# Nanobody mutants against a DUF2249 domain-containing protein

The target was a bacterial DUF2249 domain-containing protein.

Target sequence: MSDTEQVLDVRNEPPFRRHELIFRTYQALQPGEGFLLVNDHDPKPLYYQFSAEHAGEFTWDYVETGPDVWRVRIGRTAP

Starting nanobody (the binder), numbered sequentially along the chain: QVQLVESGGGLVQAGGSLRLSCAASGRISSNAIMGWFRQAPGKEREFVAVVMWGDGSTDYAHSVKGRFTISRDNAKNTVYLQMNSLKPEDTAVYYCAVIELPSRGRNRVYWGQGTQVTVSS

Backbone model:
């Protein structure tokens, strides 16, 4: 059904803006939706933030694990 | 059920040090994450540091790497945050958290009440 995946590539964003962009994109998701985050380093600190603030509501799947490009599929769970 | 009690916050001058403690009053699963988050006035709560309860590995926010050290005492179900070279921007309420990551089902998060850290210039 969904033929194109929303991609959020933050590699060209200043580091101080990346957190805001990522969470704003997540907040806009409907249940069952997701996006592909593309980053220039492991976004593991973001995973801890999601785990603390959105426990049980998000999904996190590494698609590519560097060293130069990191891709993580971030989604909102459906009930 | 996990209850968390933080201590060690206070007022300190820039460049100073503080050590926070957080004791858990229940069993912590070996696949849990325990650590610290902080919230400055008008900002969202942000990750500071965690320790993986199973293997003891640690991770830090970039803004605190090299200045803060998280450690644990498994026998006491306690984590510590040693905060050195404190800056005014470290001023926040610091919250302890335990994040349980079951193999199936939803994560559970337990929060402490928070402890105020104020760093004056």

All structures and changes in binding described here were computed, not measured in the lab.

## I99G, R106W and N107R

The CDR3 mutations I99G, R106W and N107R were together predicted to diminish binding relative to the starting design, which served as the initial reference. Glycine loosened the backbone, tryptophan added aromatic bulk, and the positive charge moved one position along the loop. Neither design had a reliable binding pose, so contacts could not explain the decline.

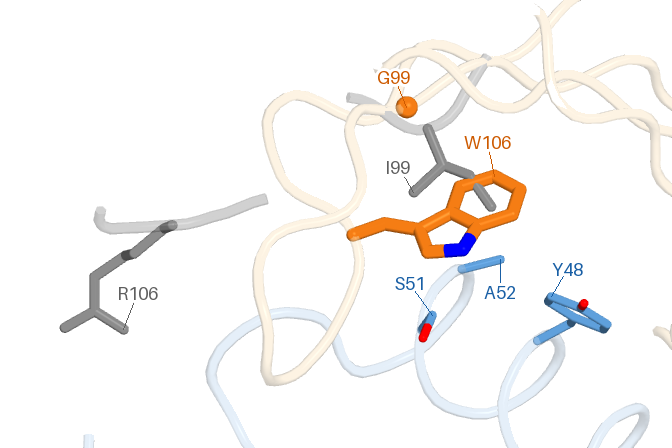
R106W and I99G with target Y48, S51 and A52, showing old side chains in gray, new ones in orange and target residues in blue. These views use one predicted model apiece and draw its polar contacts as dashes; the text goes by what most predictions agree on, which may be fewer bonds.

## L101P and N107T

L101P with N107T, both in CDR3, was predicted to be tolerated, with essentially no change in binding. Proline restricts the backbone and threonine adds a branch next to it, but the binder's placement on the target remained uncertain. The reference was kept.

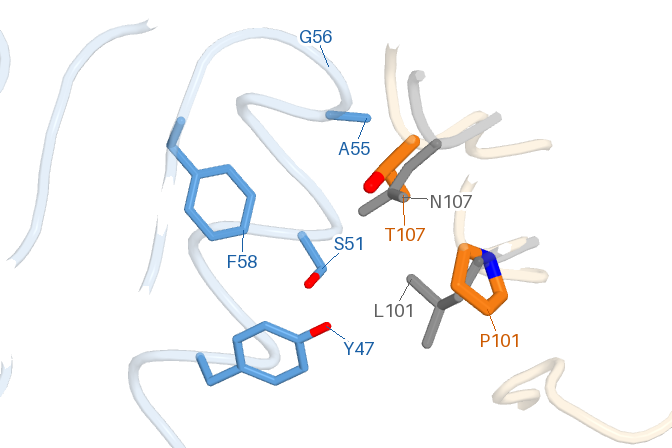
N107T and L101P with target Y47, S51, A55, G56 and F58.

## V50F, M52L and R106Q

Predicted affinity was lower for the mutant combining V50F and M52L in CDR2 with R106Q in CDR3. These mutations reshaped two hydrophobic side chains and removed a positive charge. No dependable pose emerged to show which change mattered, and none was retained.

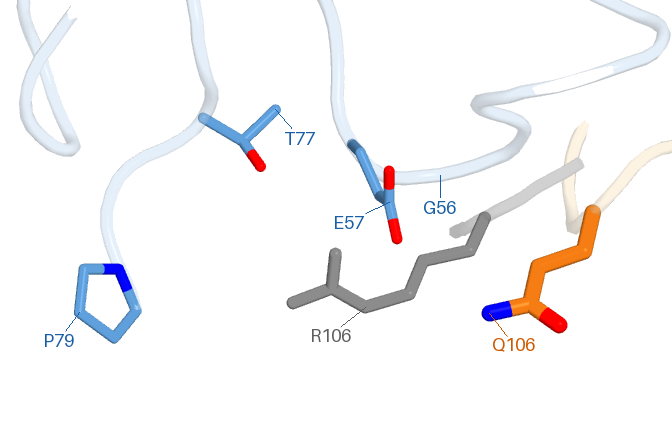
R106Q with target G56, E57, T77 and P79.

## V50S and V109E

V50S in CDR2 and V109E in CDR3 were jointly disfavored by the calculation. Each replaced a small hydrophobic side chain with a polar or charged one. Such groups are costly to bury without a partner, but the pose was too uncertain to tell whether that applied here.

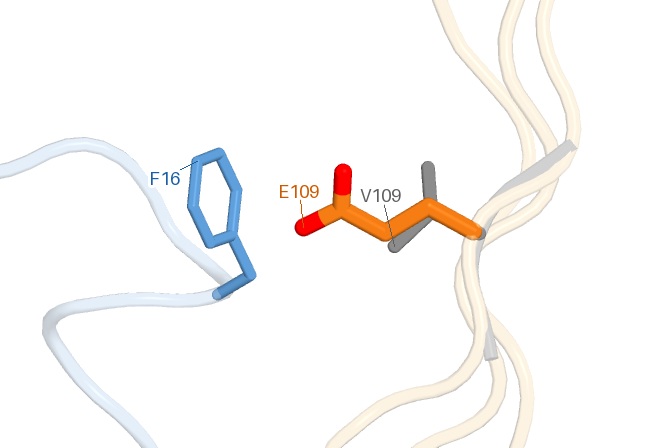
V109E with target F16.

## V50M, N107E and V109Y

The mutant carrying V50M in CDR2 and N107E and V109Y in CDR3 came out behind in the prediction. Here the two valines were enlarged and the loop gained a negative charge. The complex again lacked a credible geometry, leaving the cause unresolved.

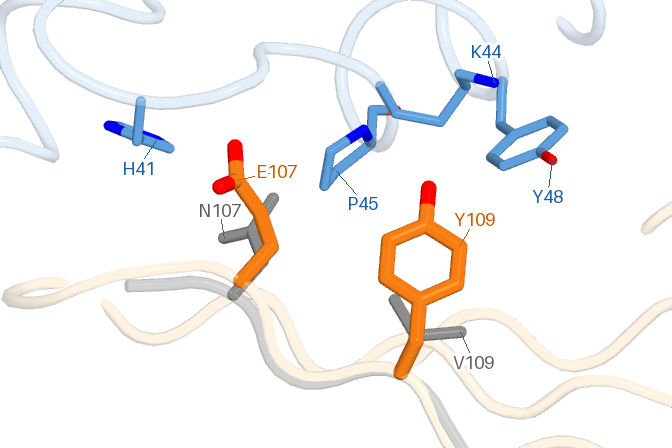
V109Y and N107E with target H41, K44, P45 and Y48.

## V50M, R106S and V109Y

Pairing V50M and V109Y with R106S in CDR3 was also predicted to be damaging, and no contacts could be assigned. The two substitutions shared with the preceding mutant were a possible common cause, although neither was tested alone. The starting design remained the reference.

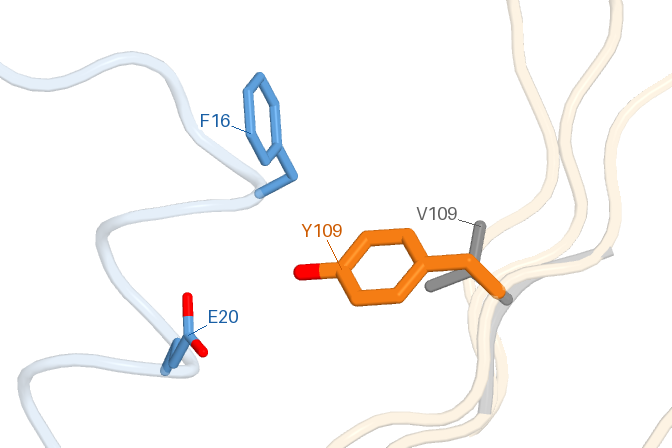
V109Y with target F16 and E20.

## M52K and D59E

The CDR2 mutations M52K and D59E left predicted affinity about the same and were not adopted. One introduced a positive charge, while the other lengthened an acidic side chain. With both designs lacking a well-defined pose, this tolerance said little about what either position would need within an interface.

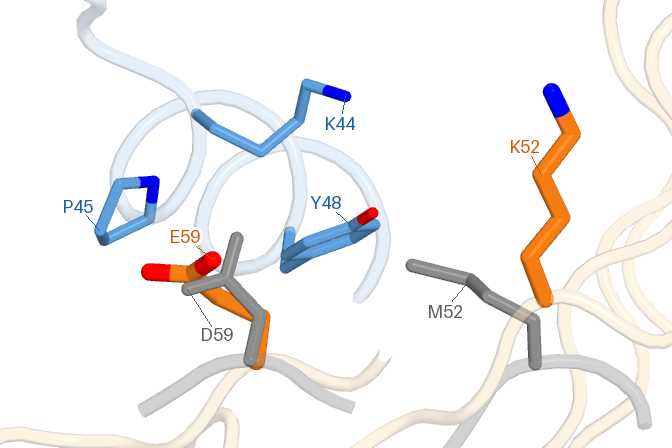
D59E and M52K with target K44, P45 and Y48.

## D59E, I99G and N107K

Combining D59E in CDR2 with I99G and N107K in CDR3 was predicted to diminish binding. As in the earlier I99G mutant, a more flexible backbone accompanied a basic residue at binder position 107. Either could have contributed, but there were no trustworthy contacts to distinguish them.

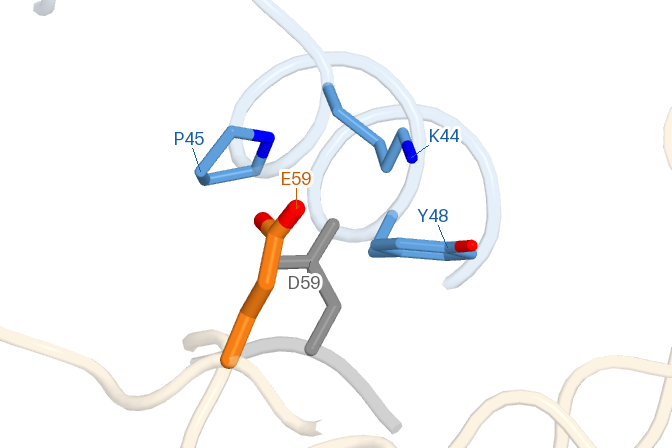
D59E with target K44, P45 and Y48.

## I33V and S103G

I33V in CDR1 together with S103G in CDR3 was predicted to boost binding, and this mutant became the reference. A well-defined pose appeared, in which binder V33 packed against target Y48 while binder G103 made no consistent contact. The slightly smaller CDR1 side chain or a more pliable CDR3 may have helped, but their effects could not be separated.

The pose also gave roles to unchanged residues. Binder D59 hydrogen-bonded to target Y48, and binder N107 formed hydrogen bonds with target Y47, S51 and the G56 backbone.

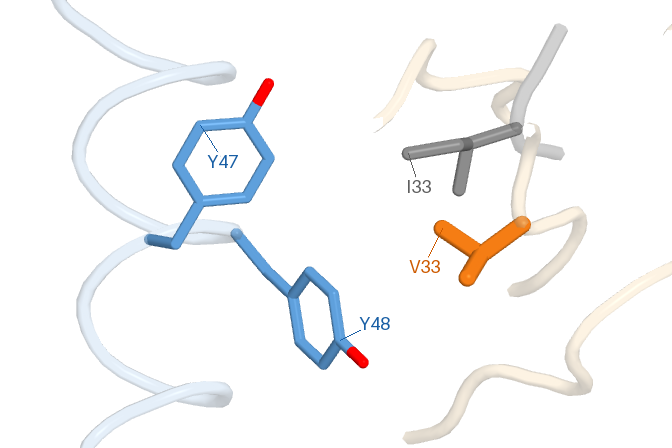
I33V with target Y47 and Y48.

## D59I and N107T

Predicted affinity was much lower with D59I in CDR2 and N107T in CDR3. In the reference, binder D59 both packed against and hydrogen-bonded to target Y48, and isoleucine cannot supply that bond. Binder N107 lay against target F58 while making its hydrogen bonds, which the shorter threonine was unlikely to reproduce. The mutant lost the defined pose. N107T had been tolerated alongside L101P, but in a design with no established interface to disrupt.

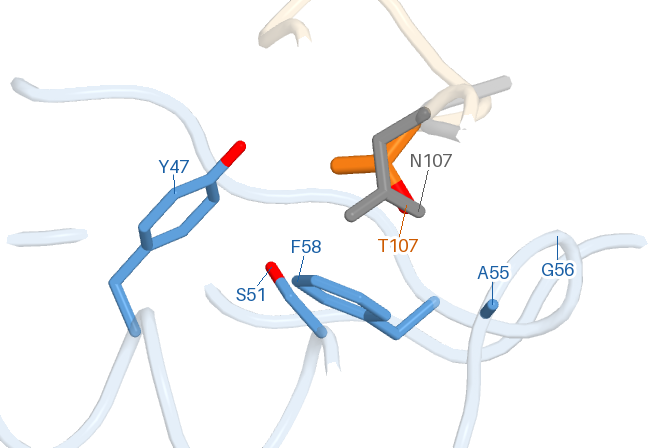
N107T with target Y47, S51, A55, G56 and F58.

## L101T and N107Y

The CDR3 pair L101T and N107Y came out far behind in the prediction. Binder L101 had only grazed target Y47 and Y48, whereas binder N107 had bridged target Y47, S51 and G56. The mutant could no longer be placed reliably. Replacing a compact amide with a large ring was the more plausible cause, though it was not isolated.

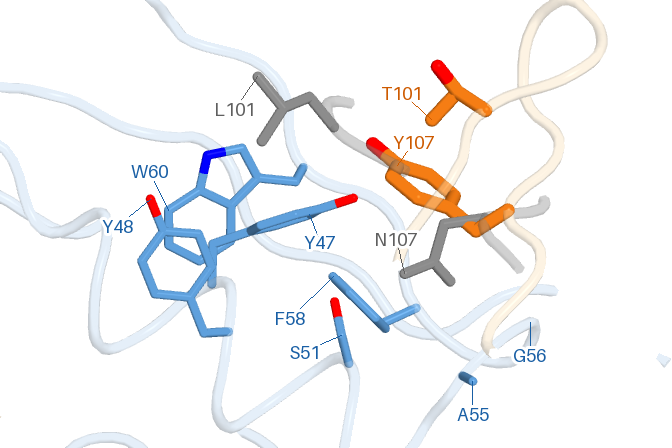
N107Y and L101T with target Y47, Y48, S51, A55, G56, F58 and W60.

## L101V and N107I

L101V with N107I was predicted to be highly damaging. Valine shortened a CDR3 side chain that had made only marginal contact. Isoleucine at binder position 107 might still pack against target F58, but its side chain cannot hydrogen-bond to target Y47, S51 or G56. The loss of a stable pose suggested that hydrophobic contact was insufficient at this site.

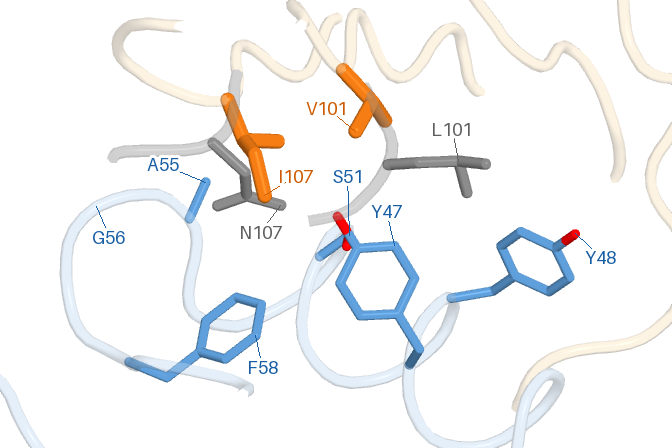
N107I and L101V with target Y47, Y48, S51, A55, G56 and F58.

## D59Y and V109Y

The calculation strongly disfavored D59Y in CDR2 combined with V109Y in CDR3. Binder D59 had engaged target Y48, and binder V109 had rested against target S51 and A55. Tyrosines may have been too bulky for these close contacts, and D59Y also removed a negative charge. The pose became uncertain even with binder N107 intact, so that residue alone did not secure it.

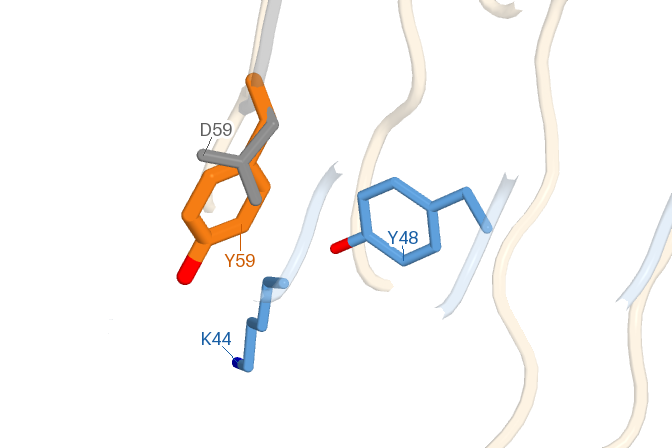
D59Y with target K44 and Y48.

## P102R, R104Y and N107H

Three CDR3 mutations, P102R, R104Y and N107H, were together predicted to diminish binding sharply. Binder P102 had packed against the rings of target Y47 and W60, while binder R104 had no persistent contact. Arginine at position 102 gave up proline's rigidity, and histidine, although polar, presents its donor and acceptor differently from asparagine. Either change could explain why no convincing pose remained.

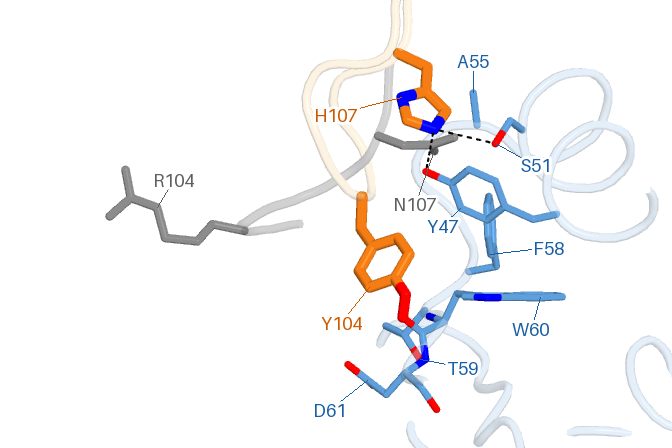
N107H and R104Y with target Y47, S51, A55, F58, T59, W60 and D61.

## D59Y and N107W

The mutant with D59Y and N107W had a far lower predicted affinity. Aromatic rings replaced the CDR2 aspartate that bonded to target Y48 and the CDR3 asparagine that bonded to target Y47, S51 and G56. The pose was lost, as it had been with D59I and N107T, consistent with a need for short polar side chains at one or both sites.

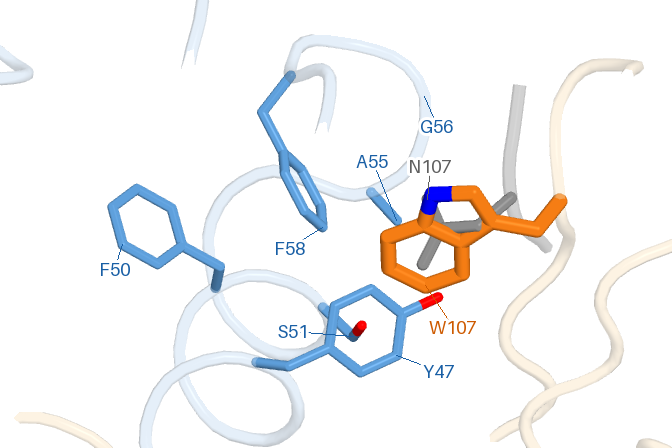
N107W with target Y47, F50, S51, A55, G56 and F58.

## V33T and N107Y

V33T in CDR1 with N107Y in CDR3 was heavily disfavored by the calculation. Threonine resembles valine in shape but introduced a hydroxyl where binder V33 had packed against target Y48. Tyrosine again displaced the hydrogen-bonding amide of binder N107. Both N107Y mutants lacked a reliable pose, so this result revealed little about V33T itself.

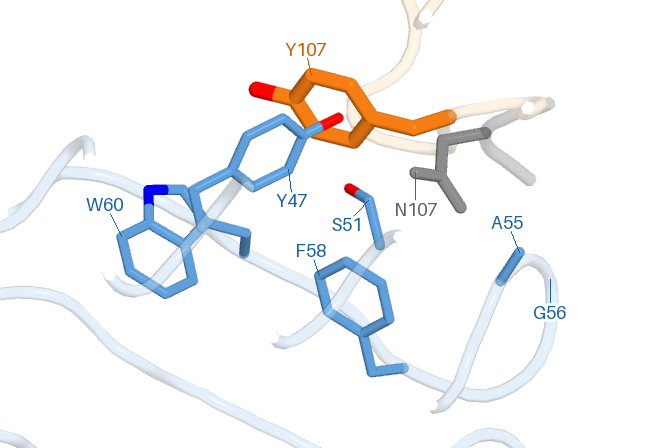
N107Y with target Y47, S51, A55, G56, F58 and W60.

## P102I, R106L and V109I

Introducing P102I, R106L and V109I into CDR3 was predicted to be severely damaging. In the reference, binder P102 packed against target Y47 and W60, and binder V109 against target S51 and A55. Binder R106 lay against target T77 and hydrogen-bonded to the target G56 backbone, a bond that a leucine side chain cannot make. The mutant had no settled pose, suggesting that added hydrophobicity did not compensate for altered loop shape or lost polar contact. The I33V/S103G design remained the reference.

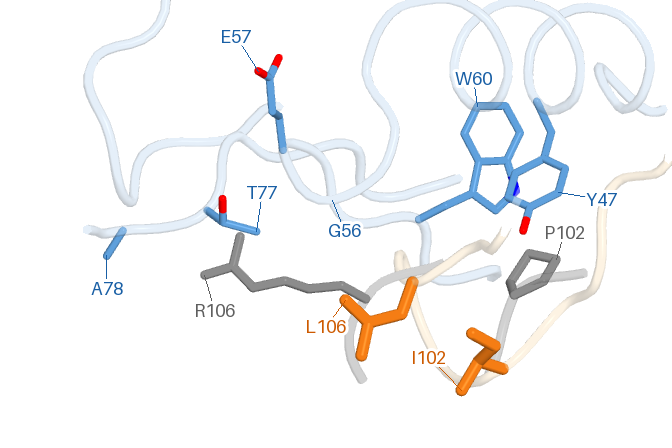
R106L and P102I with target Y47, G56, E57, W60, T77 and A78.

## D55S and L101N

D55S in CDR2 with L101N in CDR3 was predicted to boost binding greatly, and both mutations were carried forward. Binder position 55 had no lasting target contact before or after, and N101 lost the faint contact that leucine had made with target Y47 and Y48.

The gains appeared elsewhere. Binder D59 formed a salt bridge with target K44, the binder G103 backbone hydrogen-bonded to target Y47, and binder R104 made a backbone-to-backbone hydrogen bond with target W60. Meanwhile, target Y48 lost its hydrogen bond to binder D59 and most of its contact with binder V33, and binder I99 no longer packed against target S51. The mutations probably acted indirectly, perhaps by letting the loops settle differently, and neither could be credited alone.

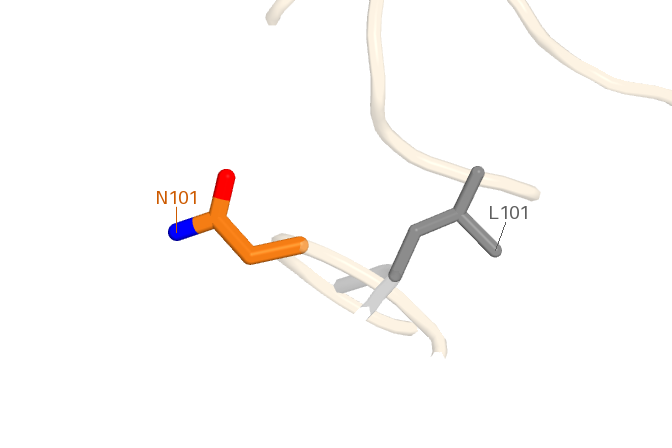
L101N, with no target residue close enough to be drawn.

## V33I, N101G and G103R

V33I in CDR1 with N101G and G103R in CDR3 came out ahead in the prediction and became the reference. Restoring isoleucine at binder position 33 turned a marginal contact with target Y48 into packing, while binder G101 only brushed target Y47. Binder R103 kept the backbone hydrogen bond to target Y47 and added a salt bridge with target D42, a hydrogen bond to target Y62, and packing against target K44, Y47, W60 and Y62. Arginine suited this site because its long chain can lie along aromatic rings while its charged tip reaches an acid. It was the likeliest contributor, although it was not tested alone.

Elsewhere, binder D59 regained its hydrogen bond to target Y48, binder R106 packed against target G56, and binder W111 shifted from target A55 to A52. Binder I99 lost its packing against target Y47, and binder N107 lost a backbone hydrogen bond with target F58.

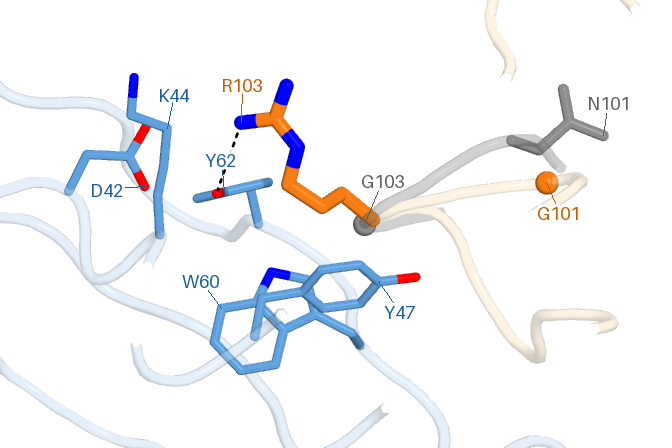
G103R and N101G with target D42, K44, Y47, W60 and Y62.

## Final design and target preferences

The V33I/N101G/G103R mutant was the best design overall, with a confidently modelled interface and a far higher predicted affinity than the start. Its net mutations were D55S, L101G and S103R.

Final nanobody: QVQLVESGGGLVQAGGSLRLSCAASGRISSNAIMGWFRQAPGKEREFVAVVMWGSGSTDYAHSVKGRFTISRDNAKNTVYLQMNSLKPEDTAVYYCAVIEGPRRGRNRVYWGQGTQVTVSS

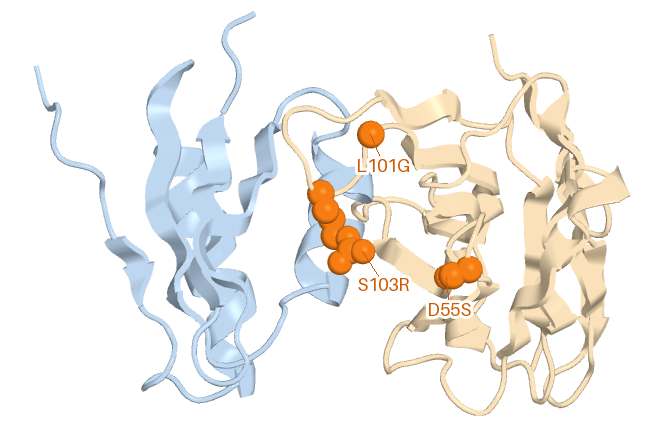
The final complex, with the target in pale blue, the binder in pale orange and side chains that differ from the start as orange spheres.

The predictions favored an interface centered on target Y47 and Y48. Target Y48 was surrounded by hydrophobic binder residues I33, F47, V50 and M52, and by binder D59, whose short acidic side chain also paired with target K44. Around target Y47, the favored arrangement was proline at binder position 102, arginine at 103 reaching target D42 and Y62, and asparagine at 107 bonding to target Y47, S51 and G56.

The backbones of binder R104 and G105 paired with target W60, binder R106 bonded to the target G56 backbone, and the small binder V109 covered target A55. Framework residues F37, R45 and W111 of the binder packed against target A52. Binder E44 lay near the like-charged target E53, a possible liability that was not tested.

Once a pose was established, the calculation disfavored every mutant that replaced binder D59, P102 or N107, including those with aromatic or hydrophobic substitutes. It favored designs with serine at binder position 55 and asparagine or glycine at 101, both largely clear of the target. Because all mutations were made in combination, these preferences for individual positions remained inferences.